# A minibinder against a YokE-like PH domain

A tryptophan on one of the target's strands is the landmark of this site. Phenylalanine and leucine side chains lie nearby, with charged and polar residues around them. The target is a YokE-like PH domain-containing protein from unclassified Nitrospirota, possibly just one domain of it, and the binder is a helical minibinder of 68 residues. All structures and outcomes here come from a structural model: they are plausible predictions, but none has been checked by experiment.

Target sequence: MENDLIARLKEVLTDKNYRDIPLDFVVEHVREAVKGRAIKAFHVNEHIPNGYEDQGAFNLLIVTAGNHLFDCVVGEEYFRYDAVAIKAIDKVQVIDGQWENKETNKTEQFLSLRLSHGDESHIALSLDDAERPSLKALADTILTVRNPEP

Starting binder: SPKPTPISLVRKAIKIARERGIKLTASEESKEIIKEILVEDVSGGSEALAEIIVDMVSLKQLELLLKE

In silico complex, binder last:
Amino acid sequence: MENDLIARLKEVLTDKNYRDIPLDFVVEHVREAVKGRAIKAFHVNEHIPNGYEDQGAFNLLIVTAGNHLFDCVVGEEYFRYDAVAIKAIDKVQVIDGQWENKETNKTEQFLSLRLSHGDESHIALSLDDAERPSLKALADTILTVRNPEP
Amino acid sequence: SPKPTPISLVRKAIKIARERGIKLTASEESKEIIKEILVEDVSGGSEALAEIIVDMVSLKQLELLLKE
Repeated sequence: MENDLIARLKEVLTDKNYRDIPLDFVVEHVREAVKGRAIKAFHVNEHIPNGYEDQGAFNLLIVTAGNHLFDCVVGEEYFRYDAVAIKAIDKVQVIDGQWENKETNKTEQFLSLRLSHGDESHIALSLDDAERPSLKALADTILTVRNPEP
Repeated sequence: SPKPTPISLVRKAIKIARERGIKLTASEESKEIIKEILVEDVSGGSEALAEIIVDMVSLKQLELLLKE
């Protein structure tokens, strides 16, 4: 799973908006944050919830063994994260819907995941089929931890 | 890029508001205006998606977008 995360980061960092972020910088900080715990799911959320000031930054969501969510913000010379036990998340809201993209005249699928802890909430959103599978896997992993099969 | 992102849709809504002569500020009132434009002109009537997108944008993020 770490190799899949690194491959995804390589792909994300080819985007001109993130191109100045060194891959080794991100990988080193992710490894330090998760401290060798296995990665169960991850998602790159290209919009940064809750008001990051830096343009060219992205949000990286990671669920690890031990069932913590790492809500990472990655920028050019900036790596920050909050680690939250999944069982401490107050509400998980998943919305799966459709929208009509007026630029392409196509009906598109969207998937959103809202995580509430206290008065704070964090939102991850996929507007297309390319990013949907990783967001779905992240949401399913979080929901399975919160509501395990009997 | 042809790939839509939440921020790119907000930028389009800001452009539309400005073309209509609507003054936007880094405020909750302006977020409501952006939401209405998203519903009408960007997301094809999806109020749920428009609300999600606007909720993802903080007032600090909106301030930065308006300076573009």

Each mutant is made from, and compared with, the best design so far. Replacements are always in the binder.

## The Trp99 patch and its edges

In helix 3, p.Leu49Ile gives a poorer predicted binder. The leucine lies against the target's Trp99, Phe110, Leu125 and Leu127. Isoleucine loses Leu125, and a backbone hydrogen bond from binder Ser43 to target Glu100 also disappears. The two side chains are equally large and nonpolar, so branching close to the backbone probably makes the fit worse.

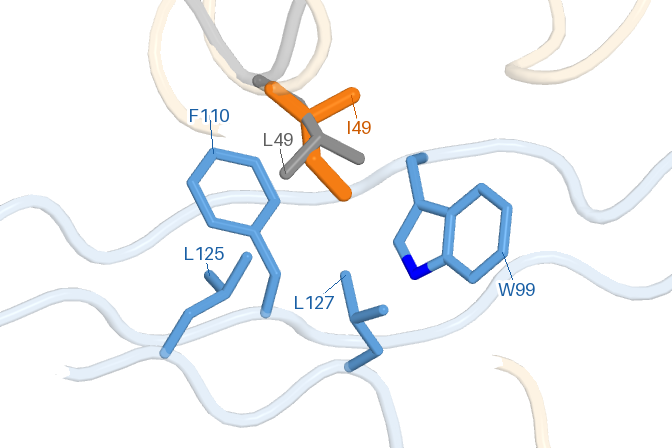
p.Leu49Ile with target Trp99, Phe110, Leu125 and Leu127; in the close-ups the old side chain is gray, the new one orange and the target's residues blue. Throughout, dashed lines are the polar contacts of just the one model drawn; the text follows the consensus of the predictions, so the two can differ.

With p.Asp41Glu in helix 2, predicted binding is essentially unchanged. Either acid only grazes the target's Lys102. Elsewhere, binder Lys3 gains a salt bridge to target Asp128 and moves away from the like-charged Arg8, while binder Ser43 loses its bond to Glu100 and binder Ser46 leaves Trp99. These shifts may cancel, and Asp41 stays.

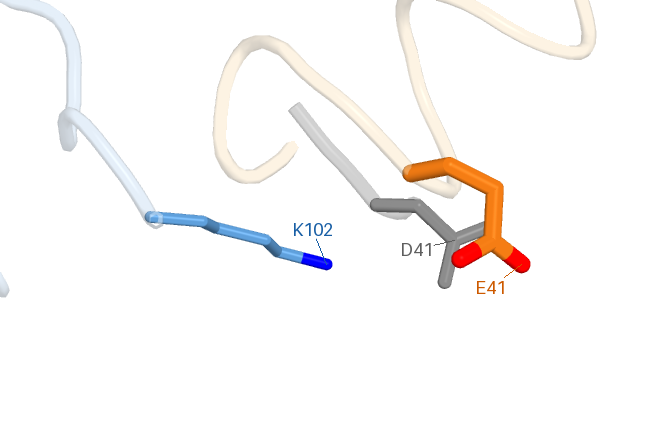
p.Asp41Glu beside target Lys102.

The mutant p.Thr5Ile, in the loop before helix 1, is less likely to bind, by the model. Threonine brushes the target's Glu46 and Leu127, and isoleucine only Leu127. Binder Pro6 and Met56 also lose their packing on target His47. A polar side chain may suit the acidic neighborhood better, though such faint contacts do not settle the cause.

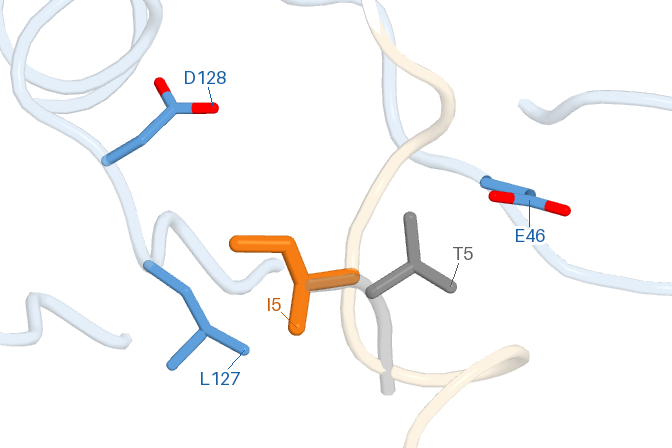
p.Thr5Ile near target Glu46, Leu127 and Asp128.

Predicted binding is sharply reduced by p.Leu49Lys. The model can no longer place the binder with confidence, so there are no new contacts to read. The likely trouble is a positive charge where leucine covered the target's Trp99, Phe110, Leu125 and Leu127, none of which can compensate for it.

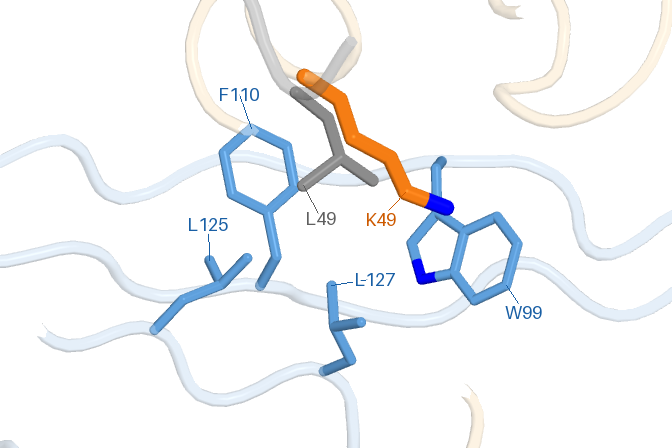
p.Leu49Lys among target Trp99, Phe110, Leu125 and Leu127.

In the loop leading into helix 3, p.Ser46Tyr makes a much poorer predicted binder. The small serine rests directly on the target's Trp99, whereas the mutant has no reliable docked position. Aromatic rings often pack well together, but this spot probably has no room for another.

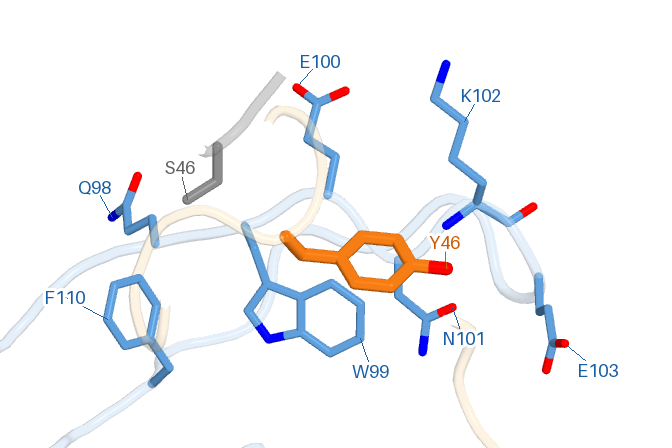
p.Ser46Tyr laid onto the earlier design's pose, with target Trp99, Glu100, Phe110 and their neighbors.

## Helix 3 against the strands

By the model, p.Asp55Arg is far less likely to bind. The aspartate forms a salt bridge with the target's Arg114. Reversing the charge would turn that attraction into repulsion, which plausibly explains why no dependable complex emerges.

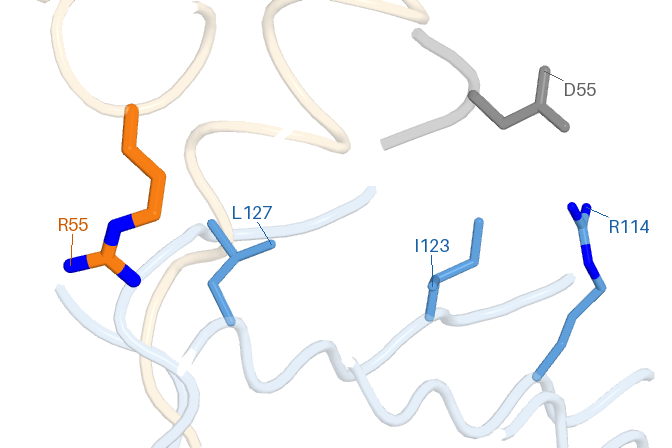
p.Asp55Arg laid onto the earlier design's pose, with target Arg114, Ile123 and Leu127.

With p.Ile53Pro, predicted binding is greatly reduced. The isoleucine makes only marginal contact with the target's Leu125, yet the mutant cannot be docked convincingly. Proline lacks the backbone NH that a helix needs, so it probably distorts helix 3 and displaces the neighbors that do meet the target.

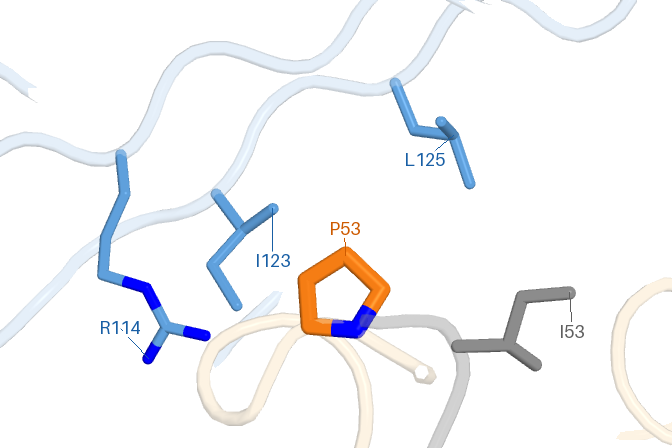
p.Ile53Pro laid onto the earlier design's pose, with target Arg114, Ile123 and Leu125.

The replacement p.Met56Arg yields a far poorer predicted binder. Methionine packs against the target's His47, Ile123 and Leu125. Arginine still touches Ile123 and makes hydrogen bonds to its backbone and to His47, but gives up Leu125. Binder Pro6 also comes off target Leu125 and Leu127, and binder Leu9 off Trp99. The new polar bonds apparently cannot make up for the lost nonpolar packing, so the starting design remains the best design so far.

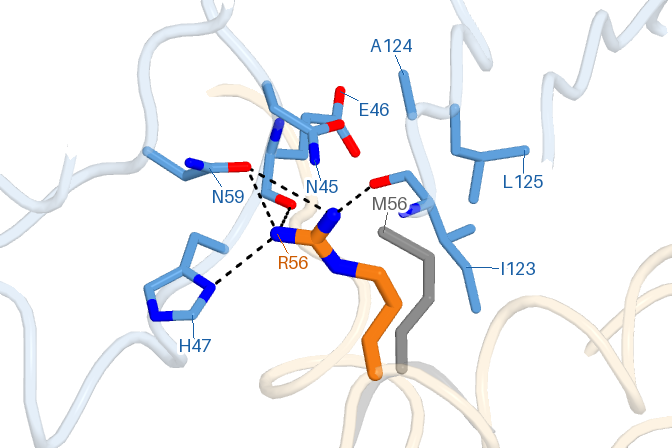
p.Met56Arg with target His47, Ile123, Leu125 and nearby residues.

## Helices 1 and 4 against the loops

In helix 4, p.Leu64Tyr improves predicted binding. Leucine has no consistent contact with the target, while the longer, flat tyrosine lies on the loop formed by target Pro49, Asn50 and Gly51. Binder Thr5 and the backbone of Ile7 also gain hydrogen bonds to target Glu46, and Ile7 packs against it. Binder Lys3 leaves the like-charged target Arg8, and Pro6 and Met56 lose target His47. The ring probably helps by extending the interface, and this mutant becomes the best design so far.

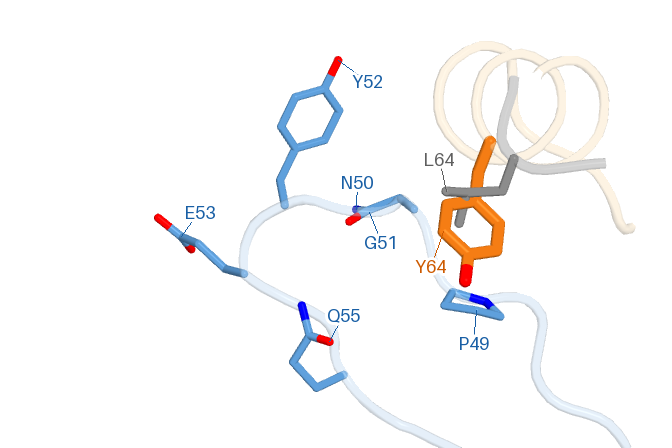
p.Leu64Tyr with target Pro49, Asn50, Gly51, Tyr52, Glu53 and Gln55.

Together, p.Pro6Asn, p.Ile7Asn, p.Leu9Lys and p.Ala48Asp reduce predicted binding. Binder Asn6 gains packing and a backbone hydrogen bond with target Glu46 but loses Leu127. Asn7 keeps the isoleucine's contacts and adds a bond to the backbone of target His47. Lys9 retains target Trp99 but not Leu127, Asp48 skims target Phe110 as alanine did, and binder Ser43 loses its bond to Glu100. Putting polar groups beside the nonpolar patch may be the cost, but no single replacement can be blamed.

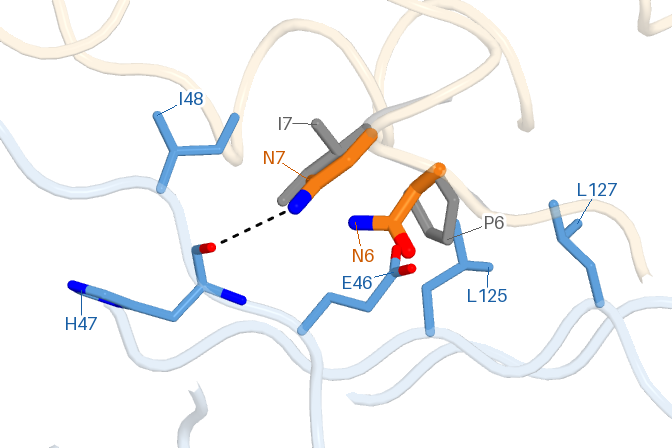
p.Ile7Asn and p.Pro6Asn with target Glu46, His47, Ile48, Leu125 and Leu127.

The helix 1 mutant p.Lys12Arg is more likely to bind, by the model. Lysine already forms a salt bridge with the target's Glu103, and arginine keeps it while also packing against that residue. Its broad guanidinium group may simply meet the glutamate more fully. Arg12 is carried forward.

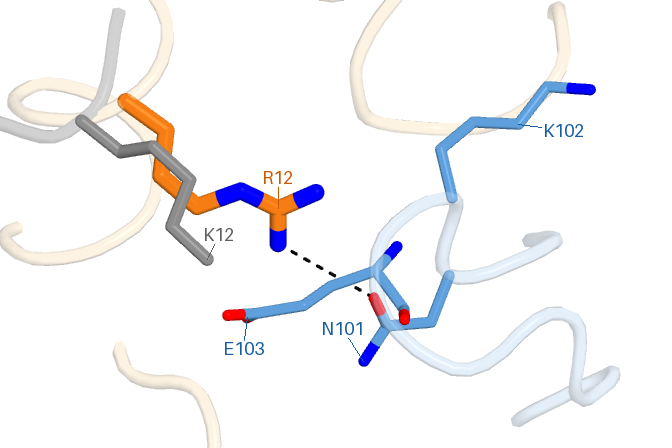
p.Lys12Arg beside target Asn101, Lys102 and Glu103.

Combining p.Pro6Val, p.Ile52Val, p.Gln61Asn and p.Glu68Gln gives a better predicted binder. Binder position 6 moves from target Leu125 and Leu127 to Glu46 and Ile48, and its backbone now bonds to Glu46, as a residue with a free NH can. Binder Val52 keeps target Ser112 and Leu125 but no longer reaches Ile95 or Phe110. Asn61 keeps the glutamine's bond to the backbone of target Ile48 and adds bonds to the Pro49 backbone and to Asn50. Gln68 just reaches target Gln55.

Elsewhere, binder Lys3 pairs with target Glu131, Pro4 packs on Leu127, Thr5 trades its hydrogen bond to Glu46 for packing, and Ile53 leaves Leu125. A closer fit to the target's Glu46–Asn50 loop may explain the gain, but the individual contributions cannot be separated. All four replacements enter the best design so far.

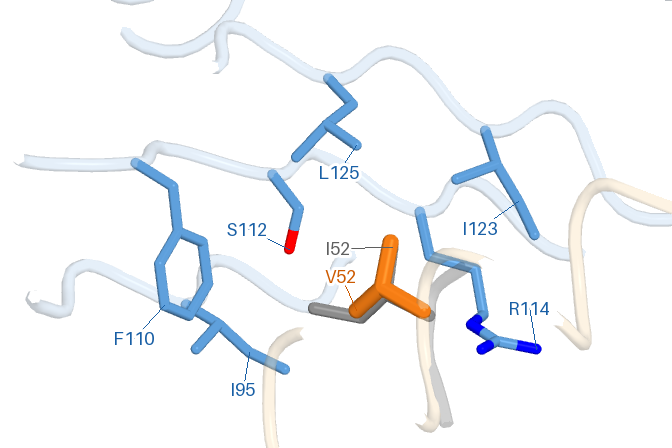
p.Ile52Val with target Ile95, Phe110, Ser112, Arg114, Ile123 and Leu125.

Predicted binding stays about level with p.Lys60Thr in helix 4. Both side chains pack on the target's Asn50, which suggests that this contact needs neither length nor charge. Lys60 is retained.

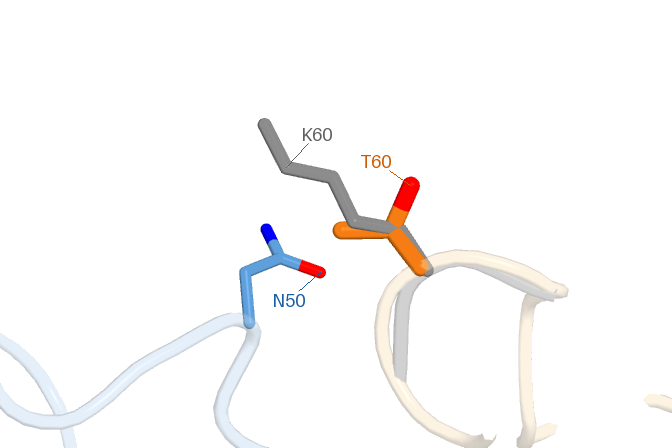
p.Lys60Thr beside target Asn50.

The mutant p.Ile7Val is about as likely to bind as the best design so far, by the model. The shorter valine loses packing on the target's Glu46 and Pro49 but keeps Ile48 and the backbone bond to Glu46. Those may be the contacts that matter here, and Ile7 stays.

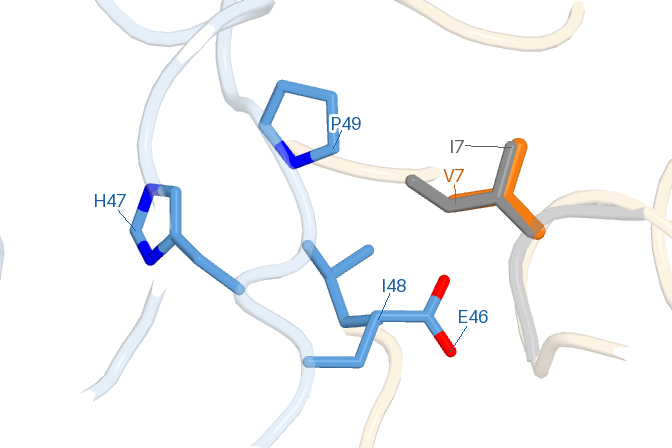
p.Ile7Val with target Glu46, His47, Ile48 and Pro49.

## Around the target's Trp99 and Glu46

Predicted binding falls steeply with p.Ser46Thr. Serine sits against the target's Trp99, and one added methyl group leaves the model without a trustworthy complex. Taken with the tyrosine mutant, this points to a very tight space, or to a loop shape that needs serine.

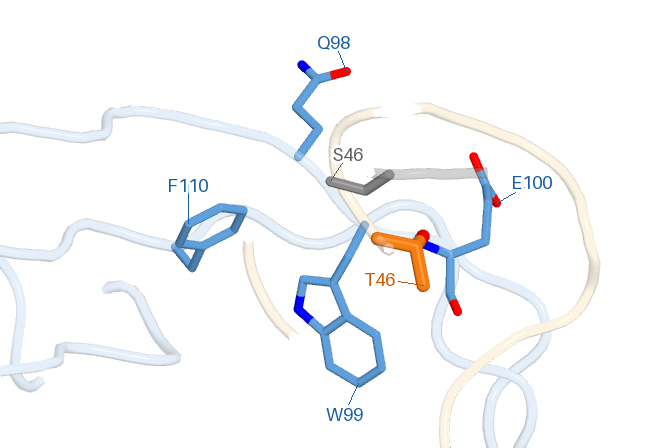
p.Ser46Thr with target Gln98, Trp99, Glu100 and Phe110.

A much poorer predicted binder results from p.Ala48Ile, p.Leu49Ile, p.Val57Asp and p.Ser58Val together. Beforehand, binder Leu49 fills the Trp99 patch, while Ala48 lightly touches target Ile95 and Phe110, Val57 target Ile48, and Ser58 target Asn50. Afterward the binder's placement is too uncertain to assign contacts. Isoleucine at 49 was unfavorable alone in the starting design and probably contributes, but the larger drop cannot be pinned on any one replacement.

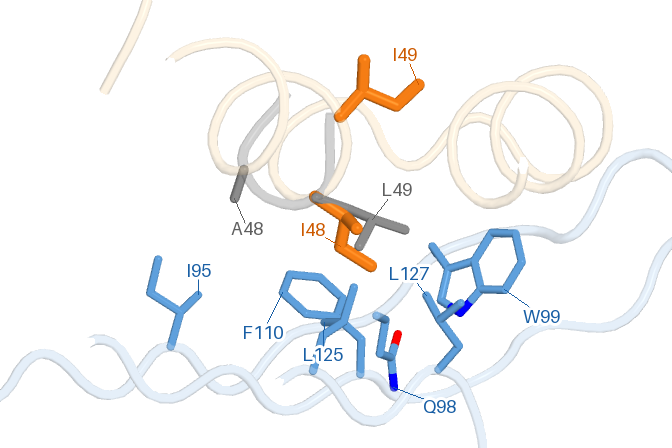
p.Leu49Ile and p.Ala48Ile laid onto the earlier design's pose, with target Ile95, Gln98, Trp99, Phe110, Leu125 and Leu127.

The replacement p.Val6Thr leaves predicted binding much as it was. Threonine keeps the backbone bond to the target's Glu46 and the packing on Ile48. It gains a further hydrogen bond to Glu46, while both it and binder Thr5 stop packing on that residue. The exchange appears even, and Val6 is kept.

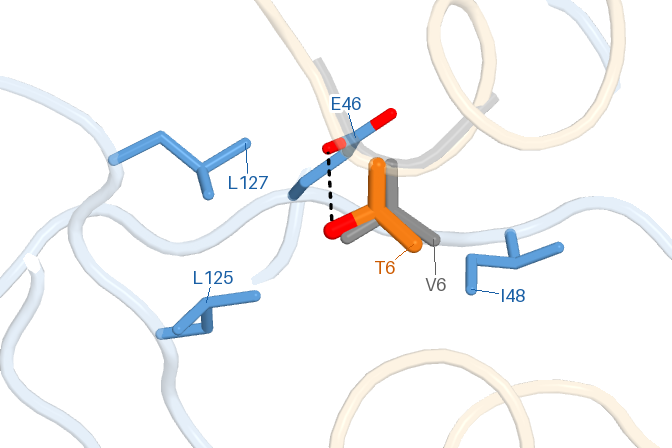
p.Val6Thr with target Glu46, Ile48, Leu125 and Leu127.

## The whole interface

The best design overall carries p.Pro6Val, p.Lys12Arg, p.Ile52Val, p.Gln61Asn, p.Leu64Tyr and p.Glu68Gln. It is a far better predicted binder than the starting design, and the model is confident of its interface.

Final binder: SPKPTVISLVRRAIKIARERGIKLTASEESKEIIKEILVEDVSGGSEALAEVIVDMVSLKNLEYLLKQ

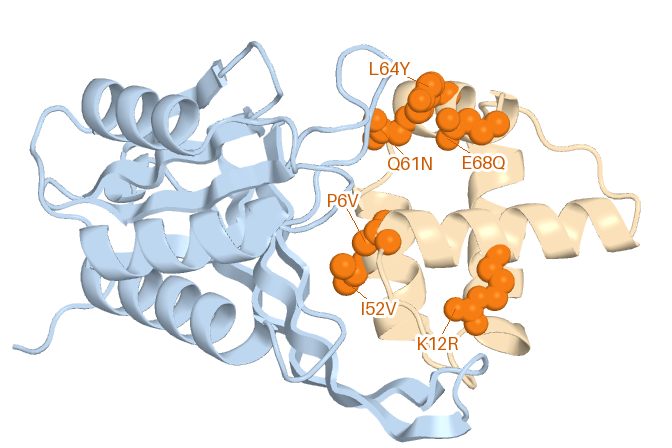
The final complex, with the target in pale blue, the binder in pale orange and the side chains that differ from the start as orange spheres.

The predictions favor a nonpolar center on the target's Trp99, Phe110, Ile123, Leu125 and Leu127. Binder Leu49 and Met56 carry it, supported by Pro4, Leu9 and Val52. Serine suits binder position 46, next to the stretch from Val42 to Gly44 whose backbone bonds to target Glu100 and Lys102.

Around that center, the model prefers complementary charges: binder Asp55 for target Arg114, and Arg12 for target Glu103. The target's Glu46–Tyr52 loop takes a tyrosine ring at binder position 64, hydrogen bonds from Asn61, and backbone bonds from positions 6 and 7. Binder positions 6, 7, 41 and 60 each tolerate the alternative tried there on its own.

The predictions argue against a positive charge at binder position 49, 55 or 56, isoleucine at 5 or 49, anything larger than serine at 46, and proline within helix 3.